Biochemist: Which surface of the target does this binder cover? The target is a 7,8-dihydroneopterin aldolase from Microbacteriaceae, and the design is a 64-residue minibinder.

Target: MPSRPGPAAHPALPQPQLDVIHIHRLHVRGFHGVHDHERAEGQDFYIDADVWIDTRAAAASDDVADTLHYGHLMIALADIAGGEPVDLLETLAERLAAVTLAFAGPQAVRITVHKPQAPVNLDFEDVTVSILRFRPDDDGPVSTATGVGTPDQDARVGDPEAHGDDRNGEPT

Starting binder: MSEPLSELKRELLEAAEDRYGEPSPAYVENLERFFDNLPEGTSEKFVRHAARALERIYELSREQ

Computed backbone of the complex, before any changes:
């Protein structure tokens, strides 16, 4: 009697073939915001990234070419977040996610942007926006380098929960 | 992808070809993925900046 696939993954859970590379609180000085003083003076932003990728091939080869070079990713993220200002953290997060998914390997990314100096006249420690994005299902010109055992499908990755965000550029 | 973004992608690939002769397949693939993930209405200025950042990453990989 034919087998069924092994129980490598529970049907209600994300595919267990993906691992996570986490970048924690990459610090960038940026000029994002809707207020003139934010654009003129800048403030500190911090970026977290969770990148879903299958690391097994790289672990076997011990070759950086088979995984995400997180140092290069961090340089690209810092360059974007320290560059052209935007009004909304949501816009910045989208842009950071798009750059991350341009790398070969990543199947999904969660970007969190921290703005602890948001100009709100209240006592608080931090304000964040977090988004989750998946690699689209088209092949692109050459997609042979991904190394994922099963080519992705968009899954609705089960568990990084997008947090609600309470954006509040209160003003002045 | 919109017509203005398709034209910009073509321009960026052509500029890389002028700079290096043949842009590497890795850079071309990264740029294609980048464009596939862009929201409509994304700033052309940002797209140019991001494309140059991706190219720089490829150059760093070659120097290693």
């Amino acid at each position: 009697m034919p087998s069924r696939p092994g129980p490598a993954a529970h049907p209600a859970l994300p595919q267990p073939q993906l691992d996570v590379i986490h970048i924690h609180r990459l610090h960038v000085r940026g000029f994002h915001g809707v207020h003139d003083h934010e654009r003129a003076e800048g403030q500190d932003f911090y970026i977290d990234a969770d990148v879903w990728i299958d690391t097994r091939a790289a672990a076997a080869s011990d070759d950086v070419a088979d995984t995400l070079h997180y140092g290069h990713l961090m340089i690209a993220l810092a360059d974007i977040a320290g560059g052209e200002p935007v009004d909304l953290l949501e816009t910045l997060a989208e842009r950071l996610a798009a750059v991350t998914l341009a790398f070969a390997g990543p199947q999904a990314v969660r970007i969190t942007v921290h703005k602890p100096q948001a100009p709100v006249n209240l006592d608080f420690e931090d304000v964040t926006v977090s988004i989750l994005r998946f690699r689209p299902d088209d092949d692109g010109p050459v997609s042979t380098a991904t190394g994922v055992g099963t080519p992705d499908q968009d899954a609705r990755v089960g568990d990084p929960e997008a947090h609600g965000d309470d954006r509040n550029g209160e003003p002045t | 992808m919109s017509e203005p973004l398709s034209e910009l992608k073509r321009e960026l690939l052509e500029a890389a070809e002028d700079r290096y002769g043949e842009p590497s397949p890795a850079y071309v693939e990264n740029l294609e993925r980048f464009f596939d993930n862009l929201p409509e209405g994304t700033s052309e200025k940002f797209v140019r900046h991001a494309a140059r950042a991706l190219e720089r990453i490829y150059e760093l990989s070659r120097e290693q």

Structural biologist: It lies across two target helices, one bearing H72, I75, D79 and I80, the other R95, A98, V99 and A102, and reaches loop residues including E84, F103 and P136. The binder uses its second and third helices. Every residue we mention above 64 is the target's, and the rest are the binder's. All structures and changes in binding here are computed, not measured. Each round alters the parent, meaning the best design so far.

Biochemist: Does A50->Q/I57->F raise, lower or preserve binding?

Structural biologist: It lowers predicted binding sharply. In the parent's third helix, A50 grazes I80 and V99, while I57 rests against H72, I75 and F103. Both replacements are larger and might crowd the interface, but the variant has no reliable pose to check.

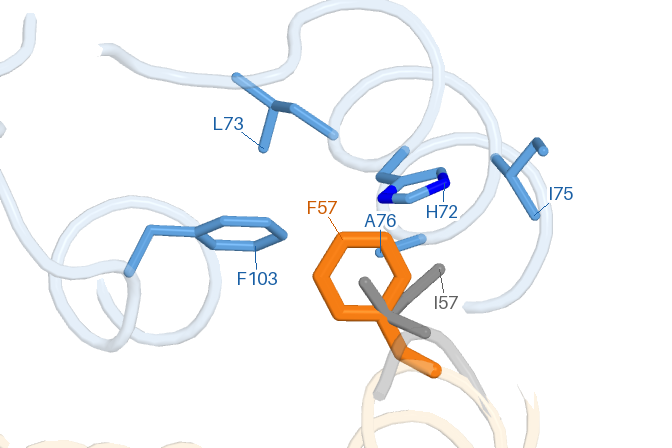
I57->F overlaid on the parent's pose near H72, I75 and F103, with the old side chain gray, the new one orange and target residues blue. Only one of the repeated predictions is pictured each time, with dashes for its possible hydrogen bonds; the discussion ignores those that don't recur across predictions.

Biochemist: Is binding preserved with E29->K/N37->K?

Structural biologist: No, it's predicted to fall. E29 has no regular partner, whereas N37, in the second helix, touches A98, L101 and P136. A charged lysine may suit that nonpolar patch poorly, though the variant's placement is uncertain.

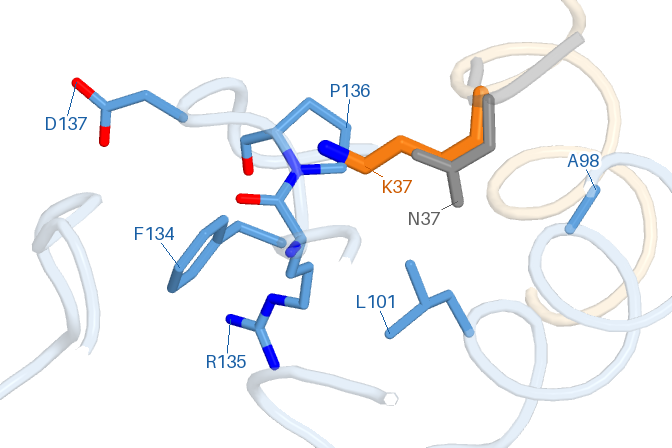
N37->K overlaid on the parent's pose near A98, L101 and P136.

Biochemist: Does E29->Y/K45->E make the association less stable?

Structural biologist: Yes, much less stable in the model. K45, early in the third helix, lies against E84, so glutamate would bring like charges together. That is an inference, since no dependable pose emerges and the tyrosine may contribute.

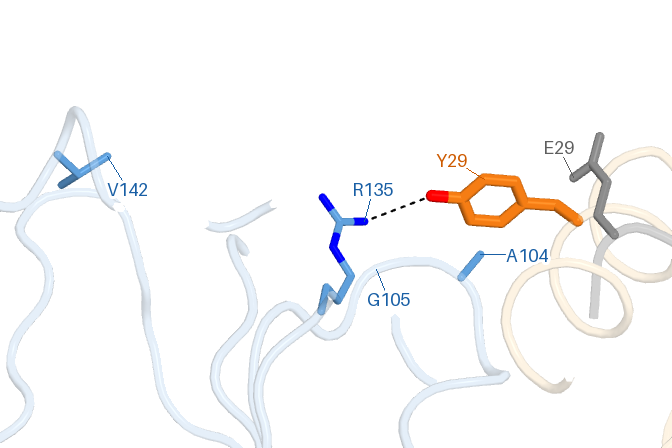
E29->Y with A104, G105 and R135.

Biochemist: What does F34->L/F46->K do to binding?

Structural biologist: It's expected to lower it greatly. F34 covers A98 and V99, and F46 lies against I80 and R95. Leucine offers less surface, and lysine puts a positive charge near the target's arginine. Either could hurt, and the variant's pose is unresolved.

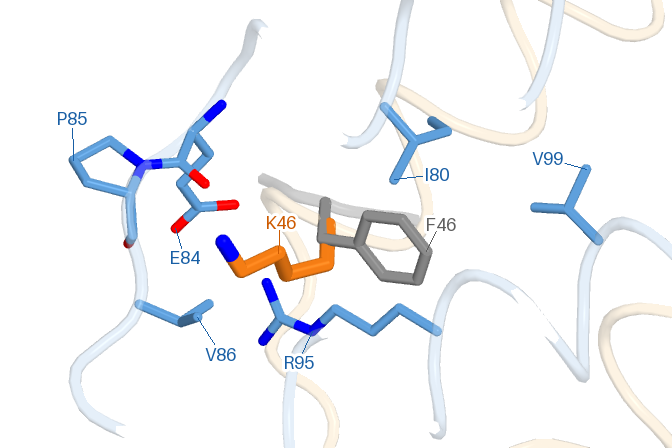
F46->K overlaid on the parent's pose near I80, E84 and R95.

Biochemist: Does binding hold up with E29->W/I57->S?

Structural biologist: No, it's predicted to drop steeply. Small, polar serine probably cannot replace isoleucine's packing on H72, I75 and F103. The model can't place this variant convincingly, and every swap at 29 has had a companion, so the tryptophan's role is unknown.

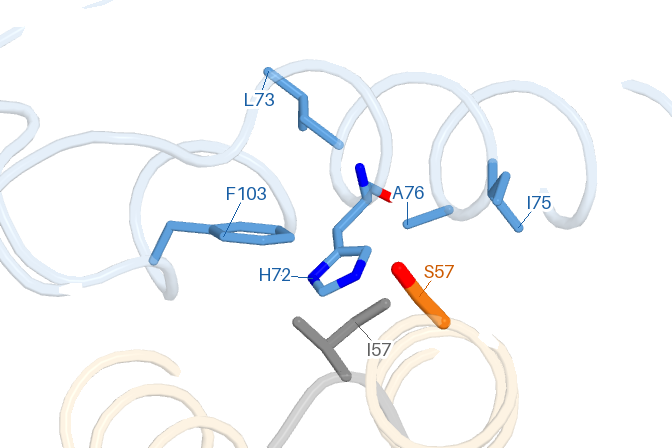
I57->S with H72, I75 and F103.

Biochemist: Does R33->L/I57->F destabilize the complex?

Structural biologist: Yes, the computed association is less stable, again without a trustworthy pose. R33, in the second helix, touches A102 and A104 and hydrogen-bonds to the backbone of A102, which a leucine side chain cannot do. But F57 also appears in the first round's loss and may share the blame.

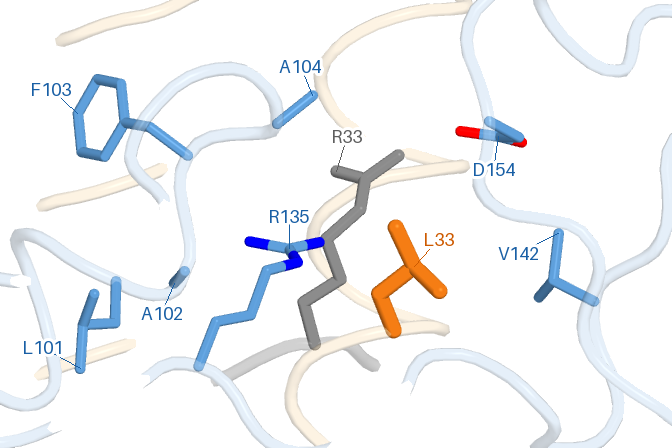
R33->L with A102, F103 and A104.

Biochemist: Which way does R33->V/L54->K move binding?

Structural biologist: Far down, by prediction. Both original residues meet A102, L54 doing so from the third helix. Valine would forfeit the hydrogen bond, and lysine would bring charge to a nonpolar contact. With the pose undetermined, that remains chemical reasoning.

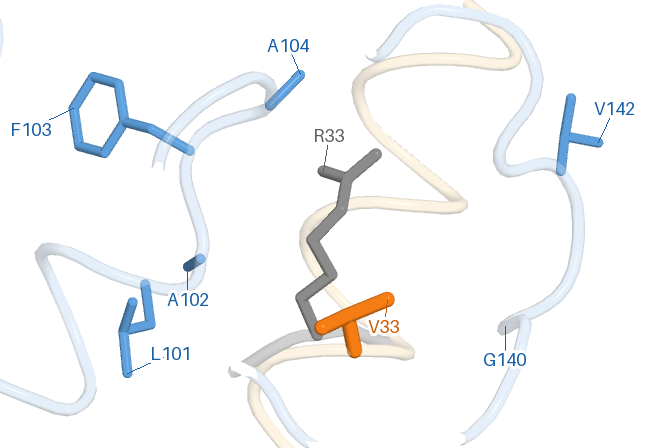
R33->V overlaid on the parent's pose near A102, F103 and A104.

Biochemist: Is binding preserved with D36->A/N37->A?

Structural biologist: Preserved and greatly improved, the model predicts. A36 skims P136 as the aspartate does, while A37 keeps A98 and L101 but lets go of P136. The binder shifts, bringing R33 onto F103 and easing N30 away from A102. Small, helix-friendly side chains may let the second helix settle against this nonpolar patch, though neither swap is tested alone. This becomes the parent.

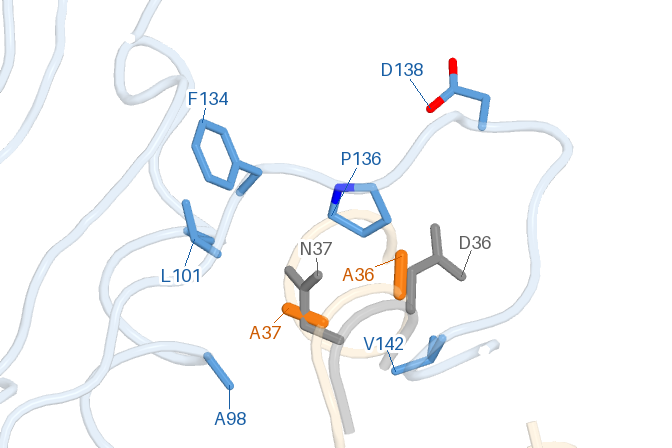
D36->A/N37->A with A98, L101 and P136.

Biochemist: Is the association less stable with A37->L/I57->L?

Structural biologist: Yes, far less, as modelled. L37 keeps A98 but loses L101, whereas L57 still meets H72 and F103. R33 trades its packing on F103 and A104 for R135, and P39 leaves E94, although L54 gains F103. I suspect position 37 has little room, but the shape at 57 could matter too.

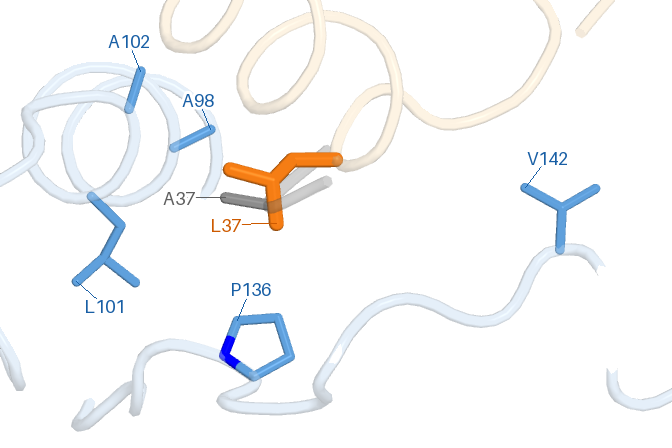
A37->L with A98, L101 and A102.

Biochemist: Does A53->Q/L54->P raise, lower or preserve binding?

Structural biologist: It lowers predicted binding drastically, leaving no credible pose. In the parent, A53 just reaches D79 and L54 sits on A102. Proline lacks the backbone NH that a helix needs, so it may distort the third helix. The glutamine's effect can't be separated out.

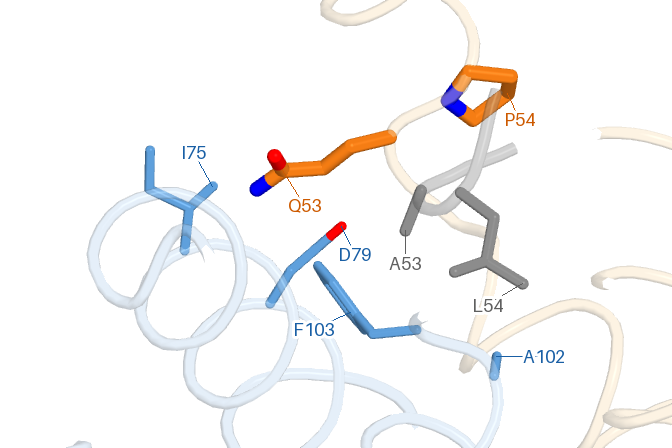
A53->Q/L54->P overlaid on the parent's pose near D79, A102 and F103.

Biochemist: Does R19->K/K45->R preserve binding?

Structural biologist: It preserves and improves it, in the prediction. Position 19, in the first helix, stays off the target with either residue. R45 lies against E84 as lysine does, so the contacts don't explain the gain, though arginine's broad charged group may pair better with glutamate. Both swaps carry forward.

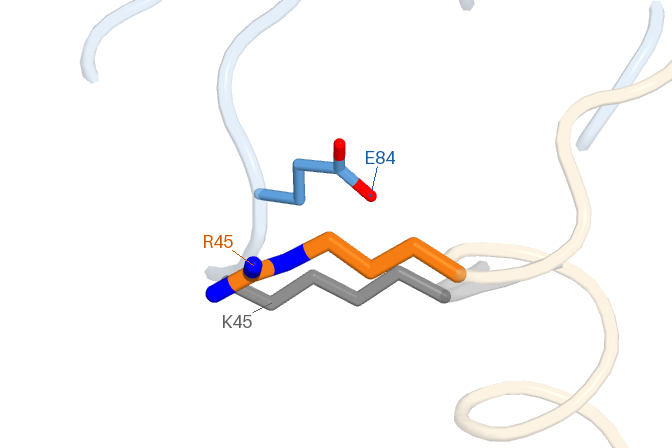
K45->R with E84.

Biochemist: Does R33->Y/R45->N weaken the association?

Structural biologist: Yes, the computed weakening is large. Y33 keeps A102 and A104 and hydrogen-bonds to R135, replacing a close approach of like charges. But it gives up F103 and the backbone bond to A102, while the short, neutral N45 hardly reaches E84. The binder moves and I57 loses I75. Those losses apparently outweigh the new bond.

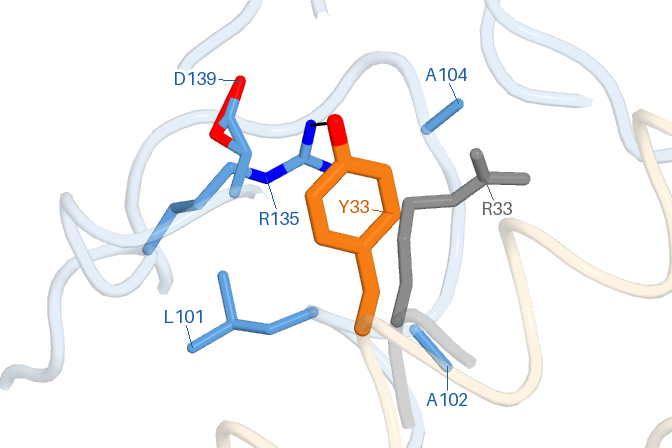
R33->Y with A102, A104 and R135, with the old binder overlaid on the new pose.

Biochemist: How does N30->S/F34->Y affect binding?

Structural biologist: It's expected to lower it substantially. N30, in the second helix, brushes A102, F103 and A104, whereas serine brushes only A102. Y34 keeps A98 and V99 but loses A102, and H49 gains a hydrogen bond to the backbone of D79. Tyrosine's hydroxyl may be unwelcome on this nonpolar surface, though serine could also be responsible.

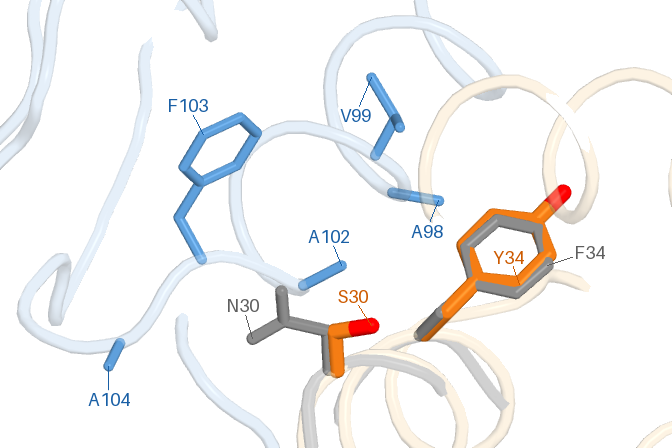
N30->S/F34->Y with A98, V99 and A102.

Biochemist: Is binding preserved with A53->V/S61->A?

Structural biologist: Yes, predicted binding is essentially preserved. Valine turns a glancing contact with D79 into packing on A76 and D79, but H49 stops packing against D79 and I80, perhaps cancelling the benefit. Position 61 skims H72 either way. The parent stays.

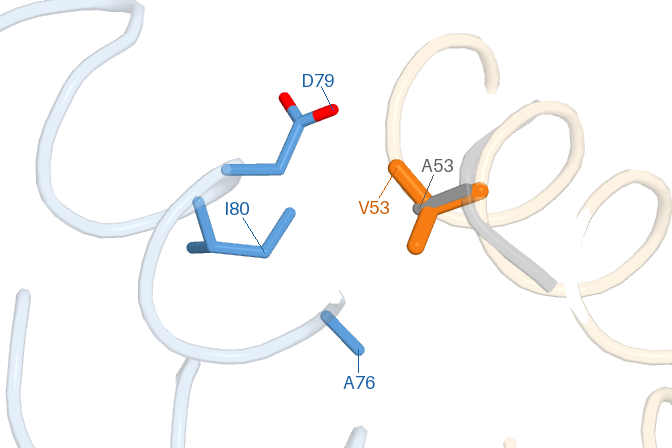
A53->V with A76, D79 and I80.

Biochemist: Does N30->M/A53->V make the association less stable?

Structural biologist: No, it becomes more stable in the model. Methionine lies against A102, which asparagine only brushes. V53 again gains A76 and D79 while H49 loses its packing, and I57 slips off I75. Since the previous valine variant brings no gain, the flexible, nonpolar methionine is the likelier cause, although it is never tested alone. Both enter the parent.

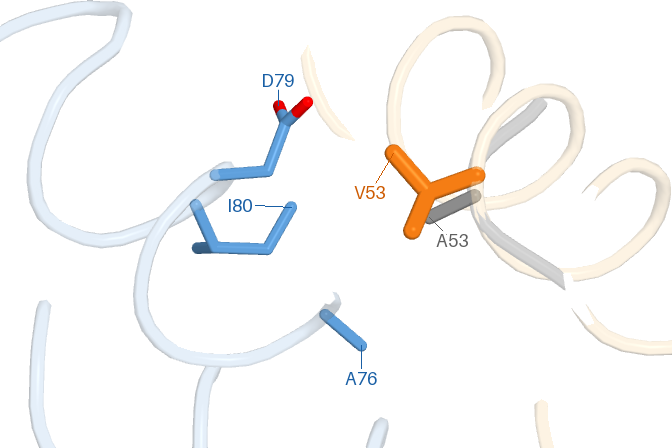
A53->V with A76, D79 and I80, with the old binder overlaid on the new pose.

Biochemist: Does Y58->F/S61->A raise, lower or preserve binding?

Structural biologist: It preserves predicted binding, despite a shift in pose. Neither ring at 58 engages the target consistently, and 61 remains at the fringe of H72. These hydroxyls, late in the third helix, seem dispensable. We keep the parent.

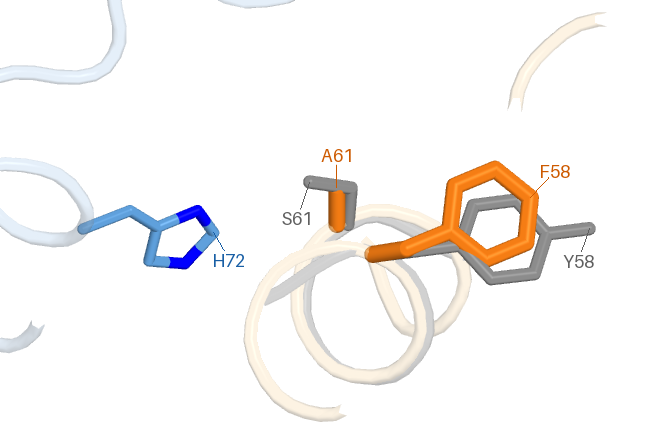
Y58->F/S61->A with H72.

Biochemist: Is binding maintained with M1->I/L54->Q?

Structural biologist: No, the prediction is reduced binding. The N-terminal residue has no lasting target contact in either form. Glutamine only grazes A102, where leucine packs against it, and the binder shifts. A polar amide is probably a poor partner for alanine's methyl group.

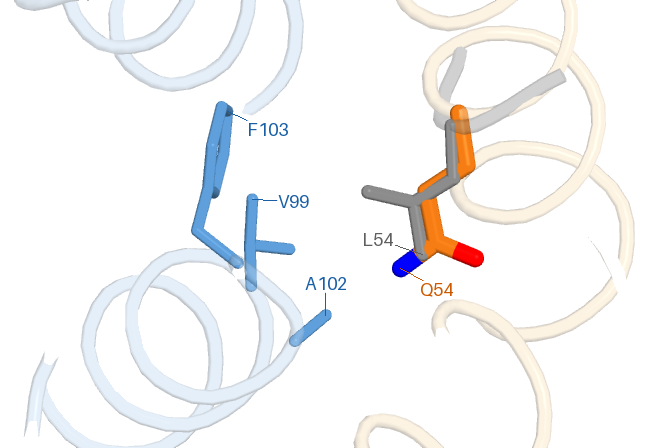
L54->Q with V99, A102 and F103.

Biochemist: Does K9->E/A36->E destabilize the association?

Structural biologist: No, computed stability is about the same, and the parent is unchanged. Position 9, in the first helix, stays clear of the target. A36 rests on P136 in the parent, and glutamate loosens that contact. An acid is evidently tolerated here, which hints that the earlier double-alanine gain owes more to position 37.

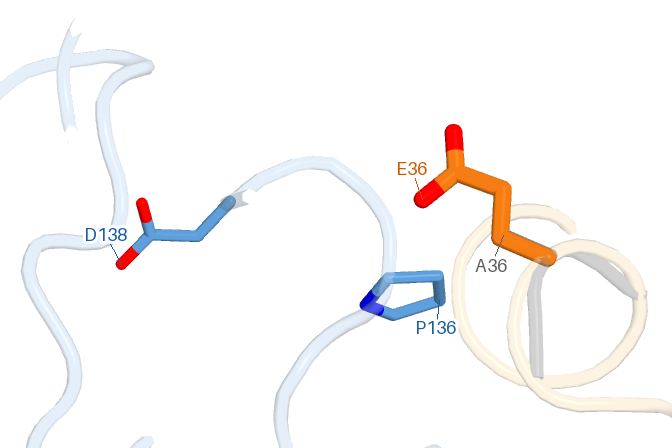
A36->E with P136 and D138.

Biochemist: What does E32->R/L54->V do to binding?

Structural biologist: It's predicted to lower it. Position 32, in the second helix, has no settled partner before or after, and the shorter valine loses A102. The binder shifts: M30 gains F103, L38 gains A98 and L60 gains I75, but A36 leaves P136, and R33 loses its packing and backbone bond with F103. Nonpolar character alone seems insufficient at 54 without leucine's reach.

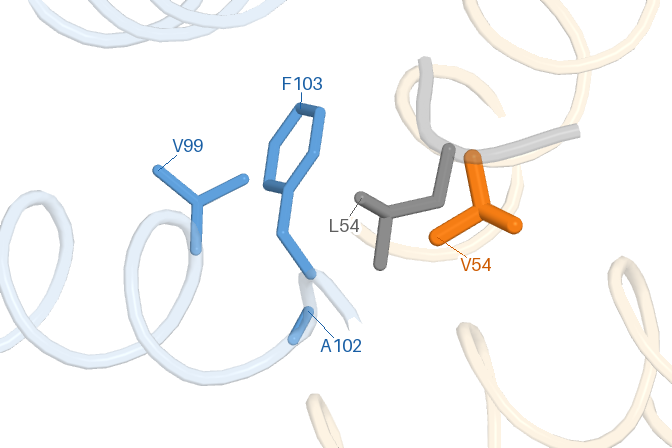
L54->V with V99, A102 and F103.

Biochemist: Which design comes out best overall?

Structural biologist: The one carrying R19->K/N30->M/D36->A/N37->A/K45->R/A53->V. It is predicted to bind far better than the start, and its modelled interface is confident.

Final binder: MSEPLSELKRELLEAAEDKYGEPSPAYVEMLERFFAALPEGTSERFVRHAARVLERIYELSREQ

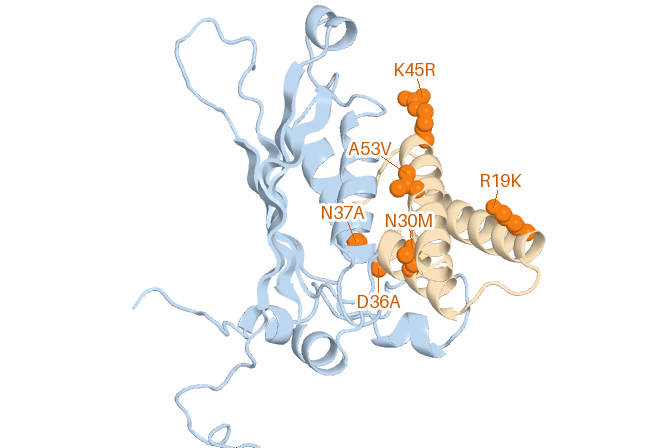
The whole final complex, with the target pale blue, the binder pale orange and side chains that differ from the start as orange spheres.

Biochemist: So what does this target want from a binder?

Structural biologist: The predictions favor nonpolar cover around A98, V99 and A102, supplied by methionine at 30, phenylalanine at 34 and leucine at 54, with a small alanine at 37 against A98 and L101. Along the third helix, they favor keeping F46 on I80 and R95, and I57 on H72 and F103. V53 fits against A76 and D79, and L60 touches H72.

The favored polar contacts border that patch. R33 hydrogen-bonds to the backbone of A102 and F103, and R45 forms a salt bridge with E84. H49 hydrogen-bonds to D79 and R56 pairs with its charge, though neither is varied. Positions 36, 58 and 61 tolerate the changes tried.

The predictions argue against large residues at 37, shorter, polar or helix-breaking ones at 54, losing the positive charge at 45, and replacing R33, F34, F46 or I57. Because the swaps all come in pairs, each of those preferences is an inference.